# Mutating a minibinder against a DUF6794 protein

The starting design is a helical, 91-residue minibinder that rests helices 1 and 6 against a DUF6794 domain-containing protein from Prevotellaceae.

Target sequence, possibly a single domain: MARCPKTAAEAFKRLDKRLSEGEKKAIRDAEDMVEFHFSLGLWIRNYWIHTGERENLESLLKDVGEPEFLIGDMASSAILDAYQKHLKE

Starting design: SLAEDVVDFFFRAYAEYVEPRGLEEKFFEEMREFFEENPELKEIFEEGGADSFLEGKEPTEEELRKVLSSMSDKQLKKVARGFKEAIRRAQ

The predicted pose of the binder on its target:
């Protein structure tokens, strides 16, 4: 099982490597990240959040500014929102 | 279907986050604000028989599925965003 990243920088680096430039453009241009909730968000939940690596997840969510979102759907939503901001910078 | 996905999202978030933290009242207050900002969606909930949800009560799965199944994908995404933001603002 893939380990959950410990920091936003590590998470974004992995997403940058995984996603094509076309996919990053779609994320950058989206009006809201809910449209990815049931695709990329599901992948994040399966490979990062539901791994049992609670300490890494807590660290990551603290780093993205949403330490209270430890449930799967809200956690992946927070990570996606942060990634969109990253791509817009 | 997207409607089924949004139903599942709601019940997971409600059971796993809202209820365990005692946020029901604040969550439904935020949902009331969402519907005031989105009167077309409010009307669909009223006409679709999910009045309990608008009154601050957890809907049954059947009630929510019925209402959401009548919506376009664009409307469903807006509802899902509304659920997310209401949870975020309730804490």
């Amino acid at each position: 099982m893939a380990r959950c990243p410990k920091t936003a920088a590590e998470a974004f680096k992995r997403l940058d490597k995984r996603l094509s430039e076309g996919e990053k453009k779609a994320i950058r241009d989206a009006e809201d990240m809910v449209e990815f909730h049931f695709s990329l968000g599901l992948w994040i939940r399966n490979y990062w959040i539901h791994t049992g690596e609670r300490e890494n997840l807590e660290s990551l969510l603290k780093d993205v500014g949403e330490p209270e979102f430890l449930i799967g759907d809200m956690a992946s939503s927070a990570i996606l929102d942060a990634y969109q901001k990253h791509l817009k910078e | 279907s997207l409607a089924e996905d949004v139903v599942d999202f709601f019940f997971r978030a409600y059971a796993e986050y809202v209820e365990p933290r005692g946020l029901e009242e604040k969550f439904f207050e935020e949902m009331r604000e969402f519907f005031e900002e989105n009167p077309e969606l409010k009307e669909i909930f009223e006409e679709g028989g999910a009045d309990s949800f608008l009154e601050g009560k957890e809907p049954t799965e059947e009630e929510l599925r019925k209402v959401l199944s009548s919506m376009s994908d664009k409307q469903l995404k807006k509802v899902a965003r509304g659920f997310k933001e209401a949870i975020r603002r309730a804490q």

Along binder helix 1, L2, D5 and F9 gather around target F38, with F9 also reaching target H37 and D73. Binder R12 forms a salt bridge with target D73, and binder Y17 lies against target F69 and I71. Helix 6 supplies more salt bridges: R81 to target D32, K84 to target D81, and R88 to target E66 and D81. Binder I87 covers target M74, and the terminal Q91 meets target F69.

All structures and binding effects described here are computed, not measured. Each mutant is made from the best design so far, called the reference, and compared with it.

## R88S

R88S is a poorer predicted binder. In the reference, this helix 6 arginine bridges target E66 and D81 and leans on target F69. Serine has neither the charge nor the reach to do so, which may explain why the mutant cannot be placed reliably on the target. Arginine stays.

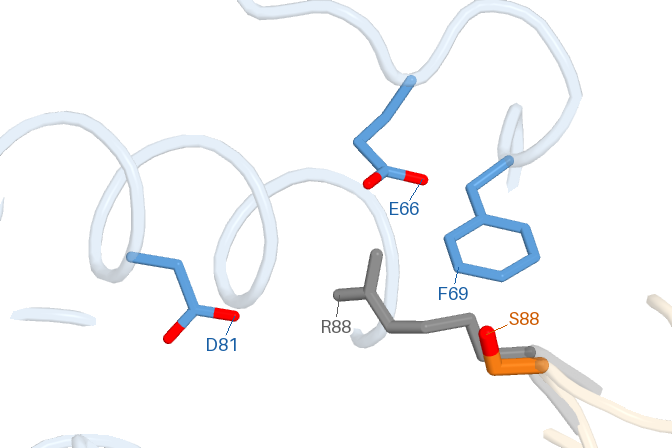
R88S, with the old side chain in gray, the new one in orange, and target E66, F69 and D81 in blue. In every panel, a dashed line is a polar contact in that particular model; the text counts only contacts that most of the models share.

## D5N

D5N is a far better predicted binder and becomes the reference. The aspartate in helix 1 only rests against target F38. Asparagine keeps that contact, adds target H37, and hydrogen-bonds to the backbone of target V34 and E35. Its amide can donate hydrogen bonds to backbone carbonyls, as a carboxylate cannot, and this probably drives the gain. Nearby, binder D8 acquires a hydrogen bond to target H37, although binder K84 loses its salt bridge to target D81.

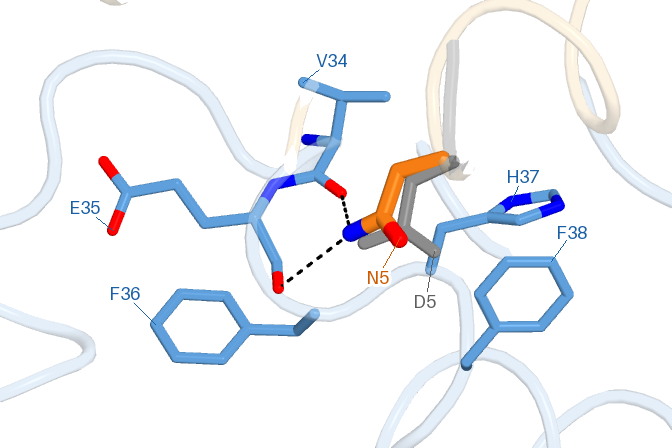
D5N beside target V34, E35, H37 and F38, with the old binder laid onto the new pose.

## A15K

A15K gives a poorer predicted binder and is dropped. Neither residue at this helix 1 position keeps a contact with the target. However, binder E16 loses target G72, and binder Y17 loses its packing and backbone hydrogen bond with target I71, so the cost appears indirect.

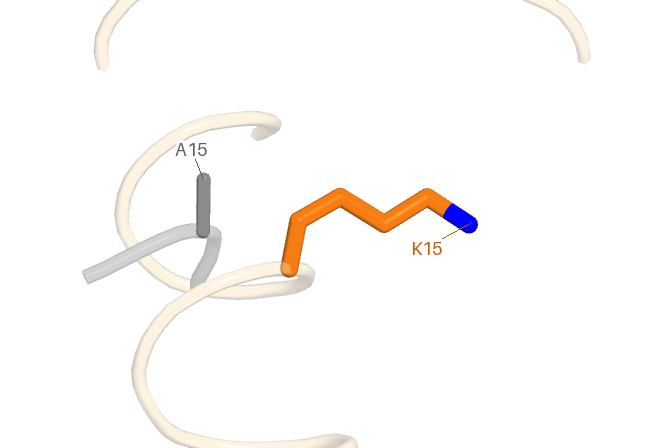
A15K, with no target residue near enough to draw.

## E16S

The E16S mutant is a much poorer predicted binder. The helix 1 glutamate lies along target I71 and G72 and hydrogen-bonds to the backbone of target D73, despite their like charges. With serine, no dependable pose emerges, plausibly because the side chain is too short to reach that backbone.

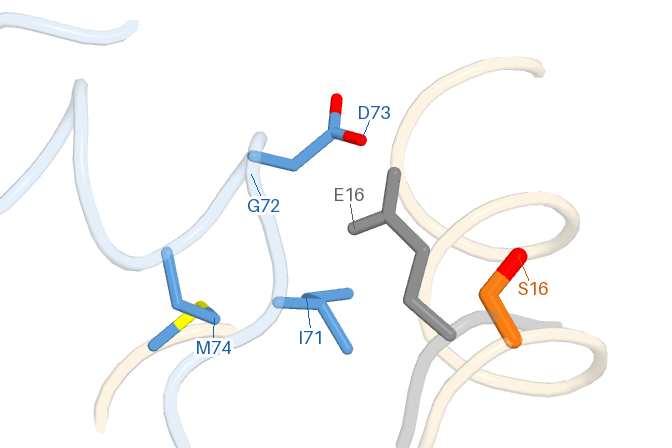
E16S with target I71, G72, D73 and M74.

## R12T

R12T makes a far poorer predicted binder. The arginine extends from helix 1 to target D73, while also lying near positively charged target R45. Threonine removes that possible repulsion, yet leaves the binding arrangement uncertain. A long, positive side chain beside the target aspartate seems worth its electrostatic cost.

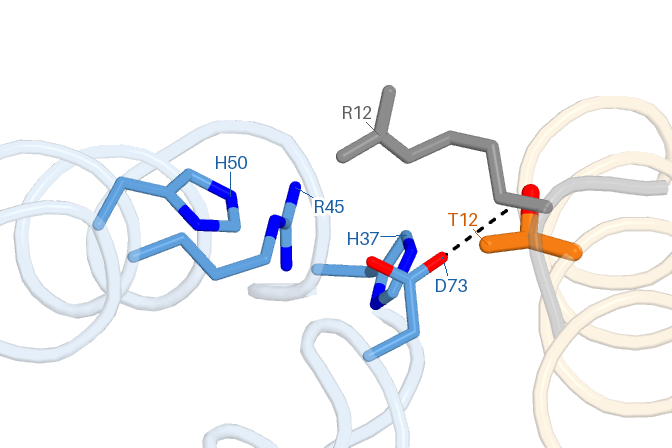
R12T with target H37, R45, H50 and D73.

## D8E

With D8E, the design is a poorer predicted binder. The helix 1 aspartate hydrogen-bonds to target H37 and touches both H37 and F38, whereas glutamate retains only F38. Binder N5 also loses target H37 and its bond to the target E35 backbone. Since the charge is unchanged, the extra methylene probably upsets a closely fitted polar network.

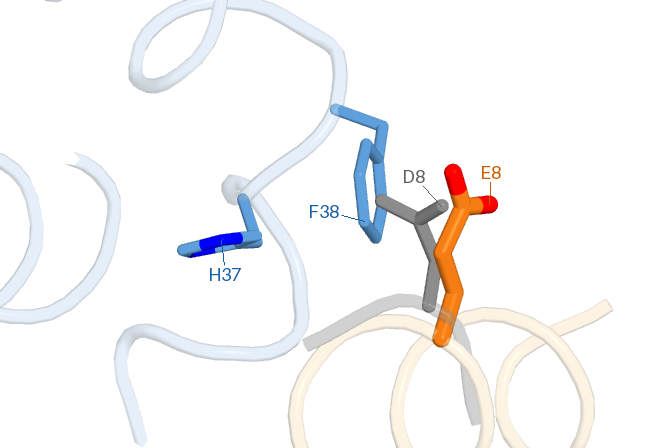
D8E next to target H37 and F38.

## E16Y

E16Y is a poorer predicted binder. Tyrosine merely grazes target I71, giving up glutamate's contact with target G72 and its bond to the target D73 backbone. Binder N5 and D8 also lose hold of target H37. Together with the serine mutant, this suggests that glutamate's mix of reach and hydrogen-bond acceptance matters more than bulk.

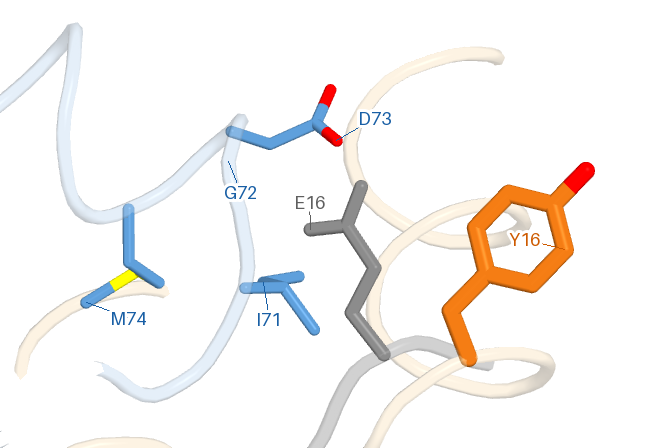
E16Y alongside target I71, G72, D73 and M74.

## Q91A

Q91A yields a much poorer predicted binder. The binder's terminal glutamine rests on target F69, and the alanine mutant has no well-defined placement. Lost packing may contribute, but this contact alone hardly explains so large an effect.

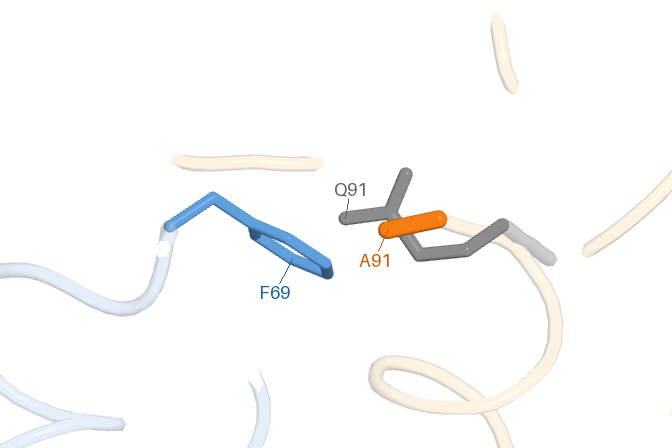
Q91A near target F69.

## L68F

The L68F mutant is a far poorer predicted binder. The leucine sits in helix 5 without lasting target contact, yet phenylalanine leaves the complex uncertain. Interface contacts offer no explanation, though the larger ring might disturb the binder's own packing.

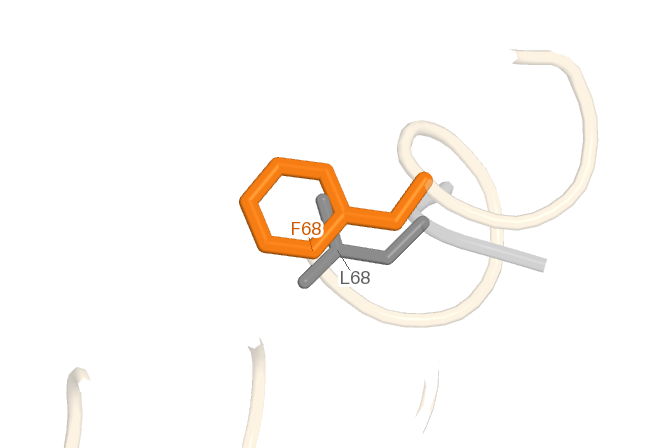
L68F, with no target residue within drawing range.

## F9L

F9L is a poorer predicted binder. Phenylalanine in helix 1 lies against target H37 and D73, while leucine meets target V34 and H37. Binder N5 loses its bond to the target E35 backbone, and binder E16 loses target G72. Hydrophobicity alone appears insufficient here, and the broad ring may help seat the helix.

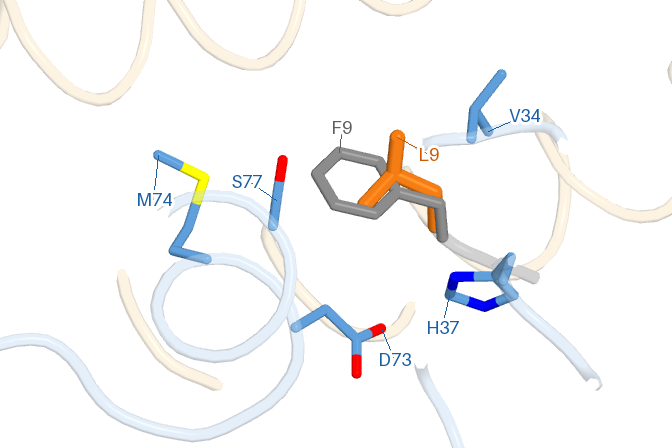
F9L among target V34, H37, D73, M74 and S77.

## Y17N

Y17N is a better predicted binder and joins D5N in the reference. The helix 1 tyrosine contacts target F69, L70, I71 and M74 and hydrogen-bonds to the I71 backbone. Asparagine keeps a bond to that backbone and the M74 contact. One turn along, binder R21 now touches target F69 and bonds to its backbone. The smaller residue may let this target loop approach the helix, making up for the lost aromatic packing.

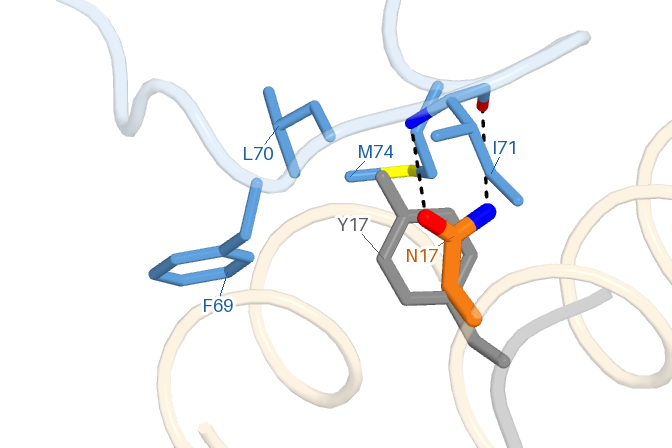
Y17N with target F69, L70, I71 and M74.

## A13K

A13K produces a far poorer predicted binder. The helix 1 alanine sits against target M74, and with lysine no reliable pose is found. There is probably too little room for a long, charged side chain.

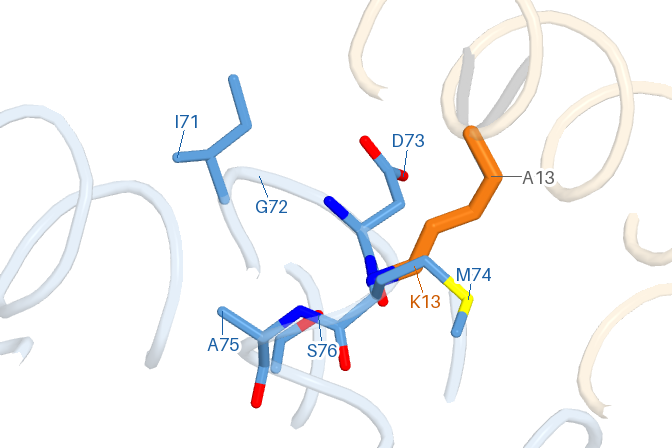
A13K laid onto the earlier design's pose, beside target residues I71 through S76.

## K84F

K84F is a much poorer predicted binder. In the reference, this helix 6 lysine pairs with target D32, hydrogen-bonds to target S77 and lies along target M74. Phenylalanine could offer packing but neither polar interaction, a likely reason why the mutant lacks a convincing placement.

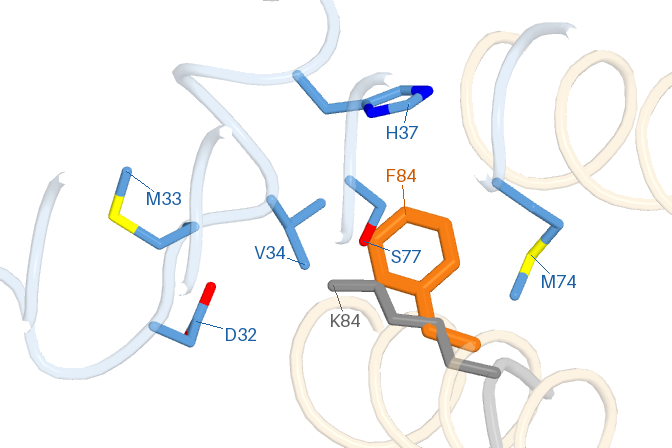
K84F amid target D32, V34, M74 and S77.

## F9A

With F9A, the design is a far poorer predicted binder. Alanine removes the ring that meets target H37 and D73, and the pose becomes uncertain. Leucine's milder penalty, though against an earlier reference, fits a need for substantial side-chain surface here.

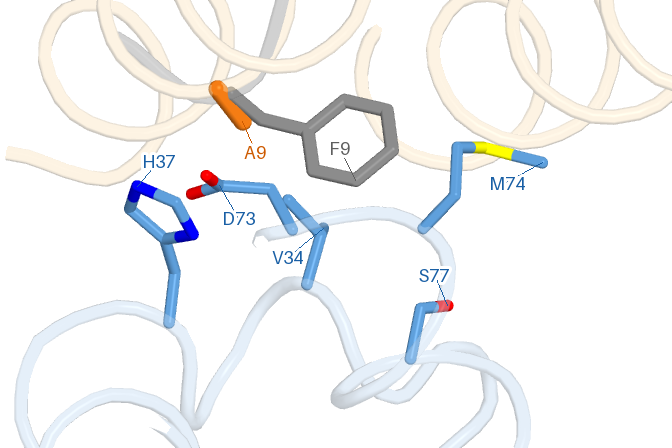
F9A laid onto the earlier design's pose, with target V34, H37, D73, M74 and S77.

## A13I

A13I gives a much poorer predicted binder. Isoleucine keeps alanine's contact with target M74 and adds target D73. Farther along the helix, however, binder N5 loses its backbone bonds to target V34 and E35, and binder L2 loses target V34. As with lysine, extra bulk seems to keep helix 1 from settling into place.

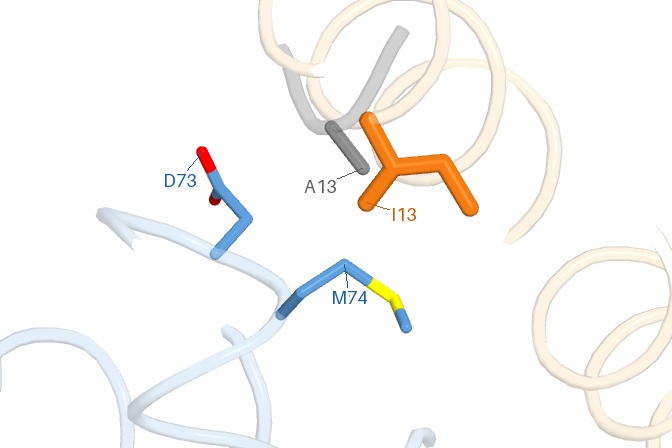
A13I against target D73 and M74.

## R21K

R21K is a better predicted binder and is kept. Lysine in helix 1 preserves arginine's hydrogen bond to the target F69 backbone, but not its packing against that residue. Elsewhere, binder K84 regains its salt bridge to target D81, binder F9 gains target M74 as binder N17 loses it, and binder Q91 trades target F69 for P67. The benefit may come from these adjustments, since the local contacts do not explain it.

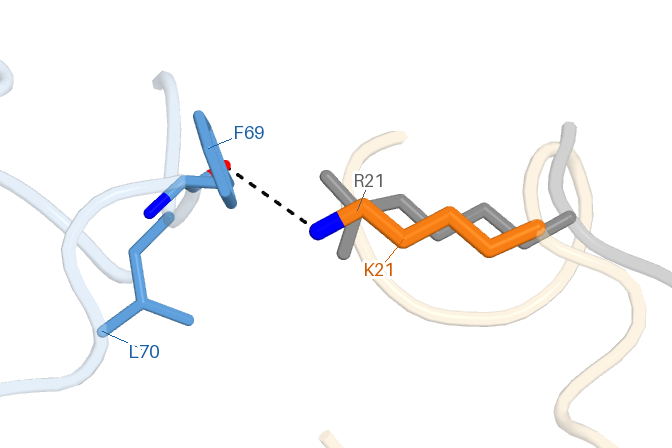
R21K beside target F69 and L70.

## D5N+Y17N+R21K

The best design overall carries D5N+Y17N+R21K, all in helix 1. It is a far better predicted binder than the start, and its interface is modelled with confidence.

Final design: SLAENVVDFFFRAYAENVEPKGLEEKFFEEMREFFEENPELKEIFEEGGADSFLEGKEPTEEELRKVLSSMSDKQLKKVARGFKEAIRRAQ

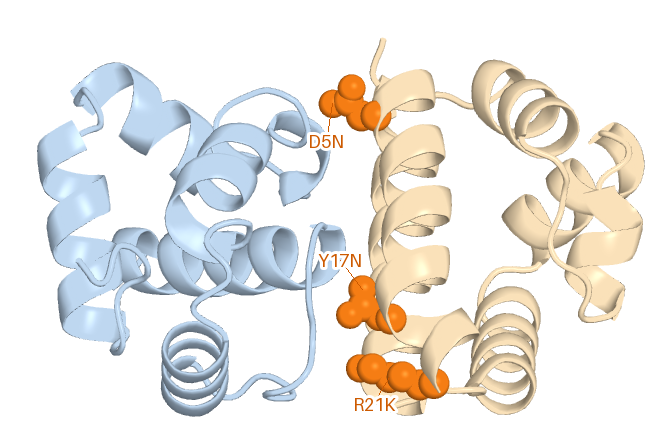
The final complex, with the target in pale blue, the binder in pale orange, and the D5N+Y17N+R21K side chains as orange spheres.

## What the target wants from a binder

The predictions favor a helix 1 whose polar side chains meet exposed target backbone: N5 at target V34 and E35, E16 at target D73, N17 at target I71, and K21 at target F69. Between these anchors, they favor a short D8 and an aromatic F9 at target H37, a long, positive R12 beside target D73, and a small alanine at binder position 13.

On helix 6, they favor positive K84 and R88 facing target D32, E66 and D81, with glutamine retained at the binder's end. Binder K77 also pairs with target E31 and E35, and binder I87 covers target M74, though neither is tested by mutation.

The changes to avoid, by these predictions, are shortening binder F9, R12, E16, R88 or Q91, enlarging binder D8 or A13, and replacing binder E16 or K84 with an aromatic residue. Positions without steady target contact also need care, since A15K and L68F both weaken predicted binding.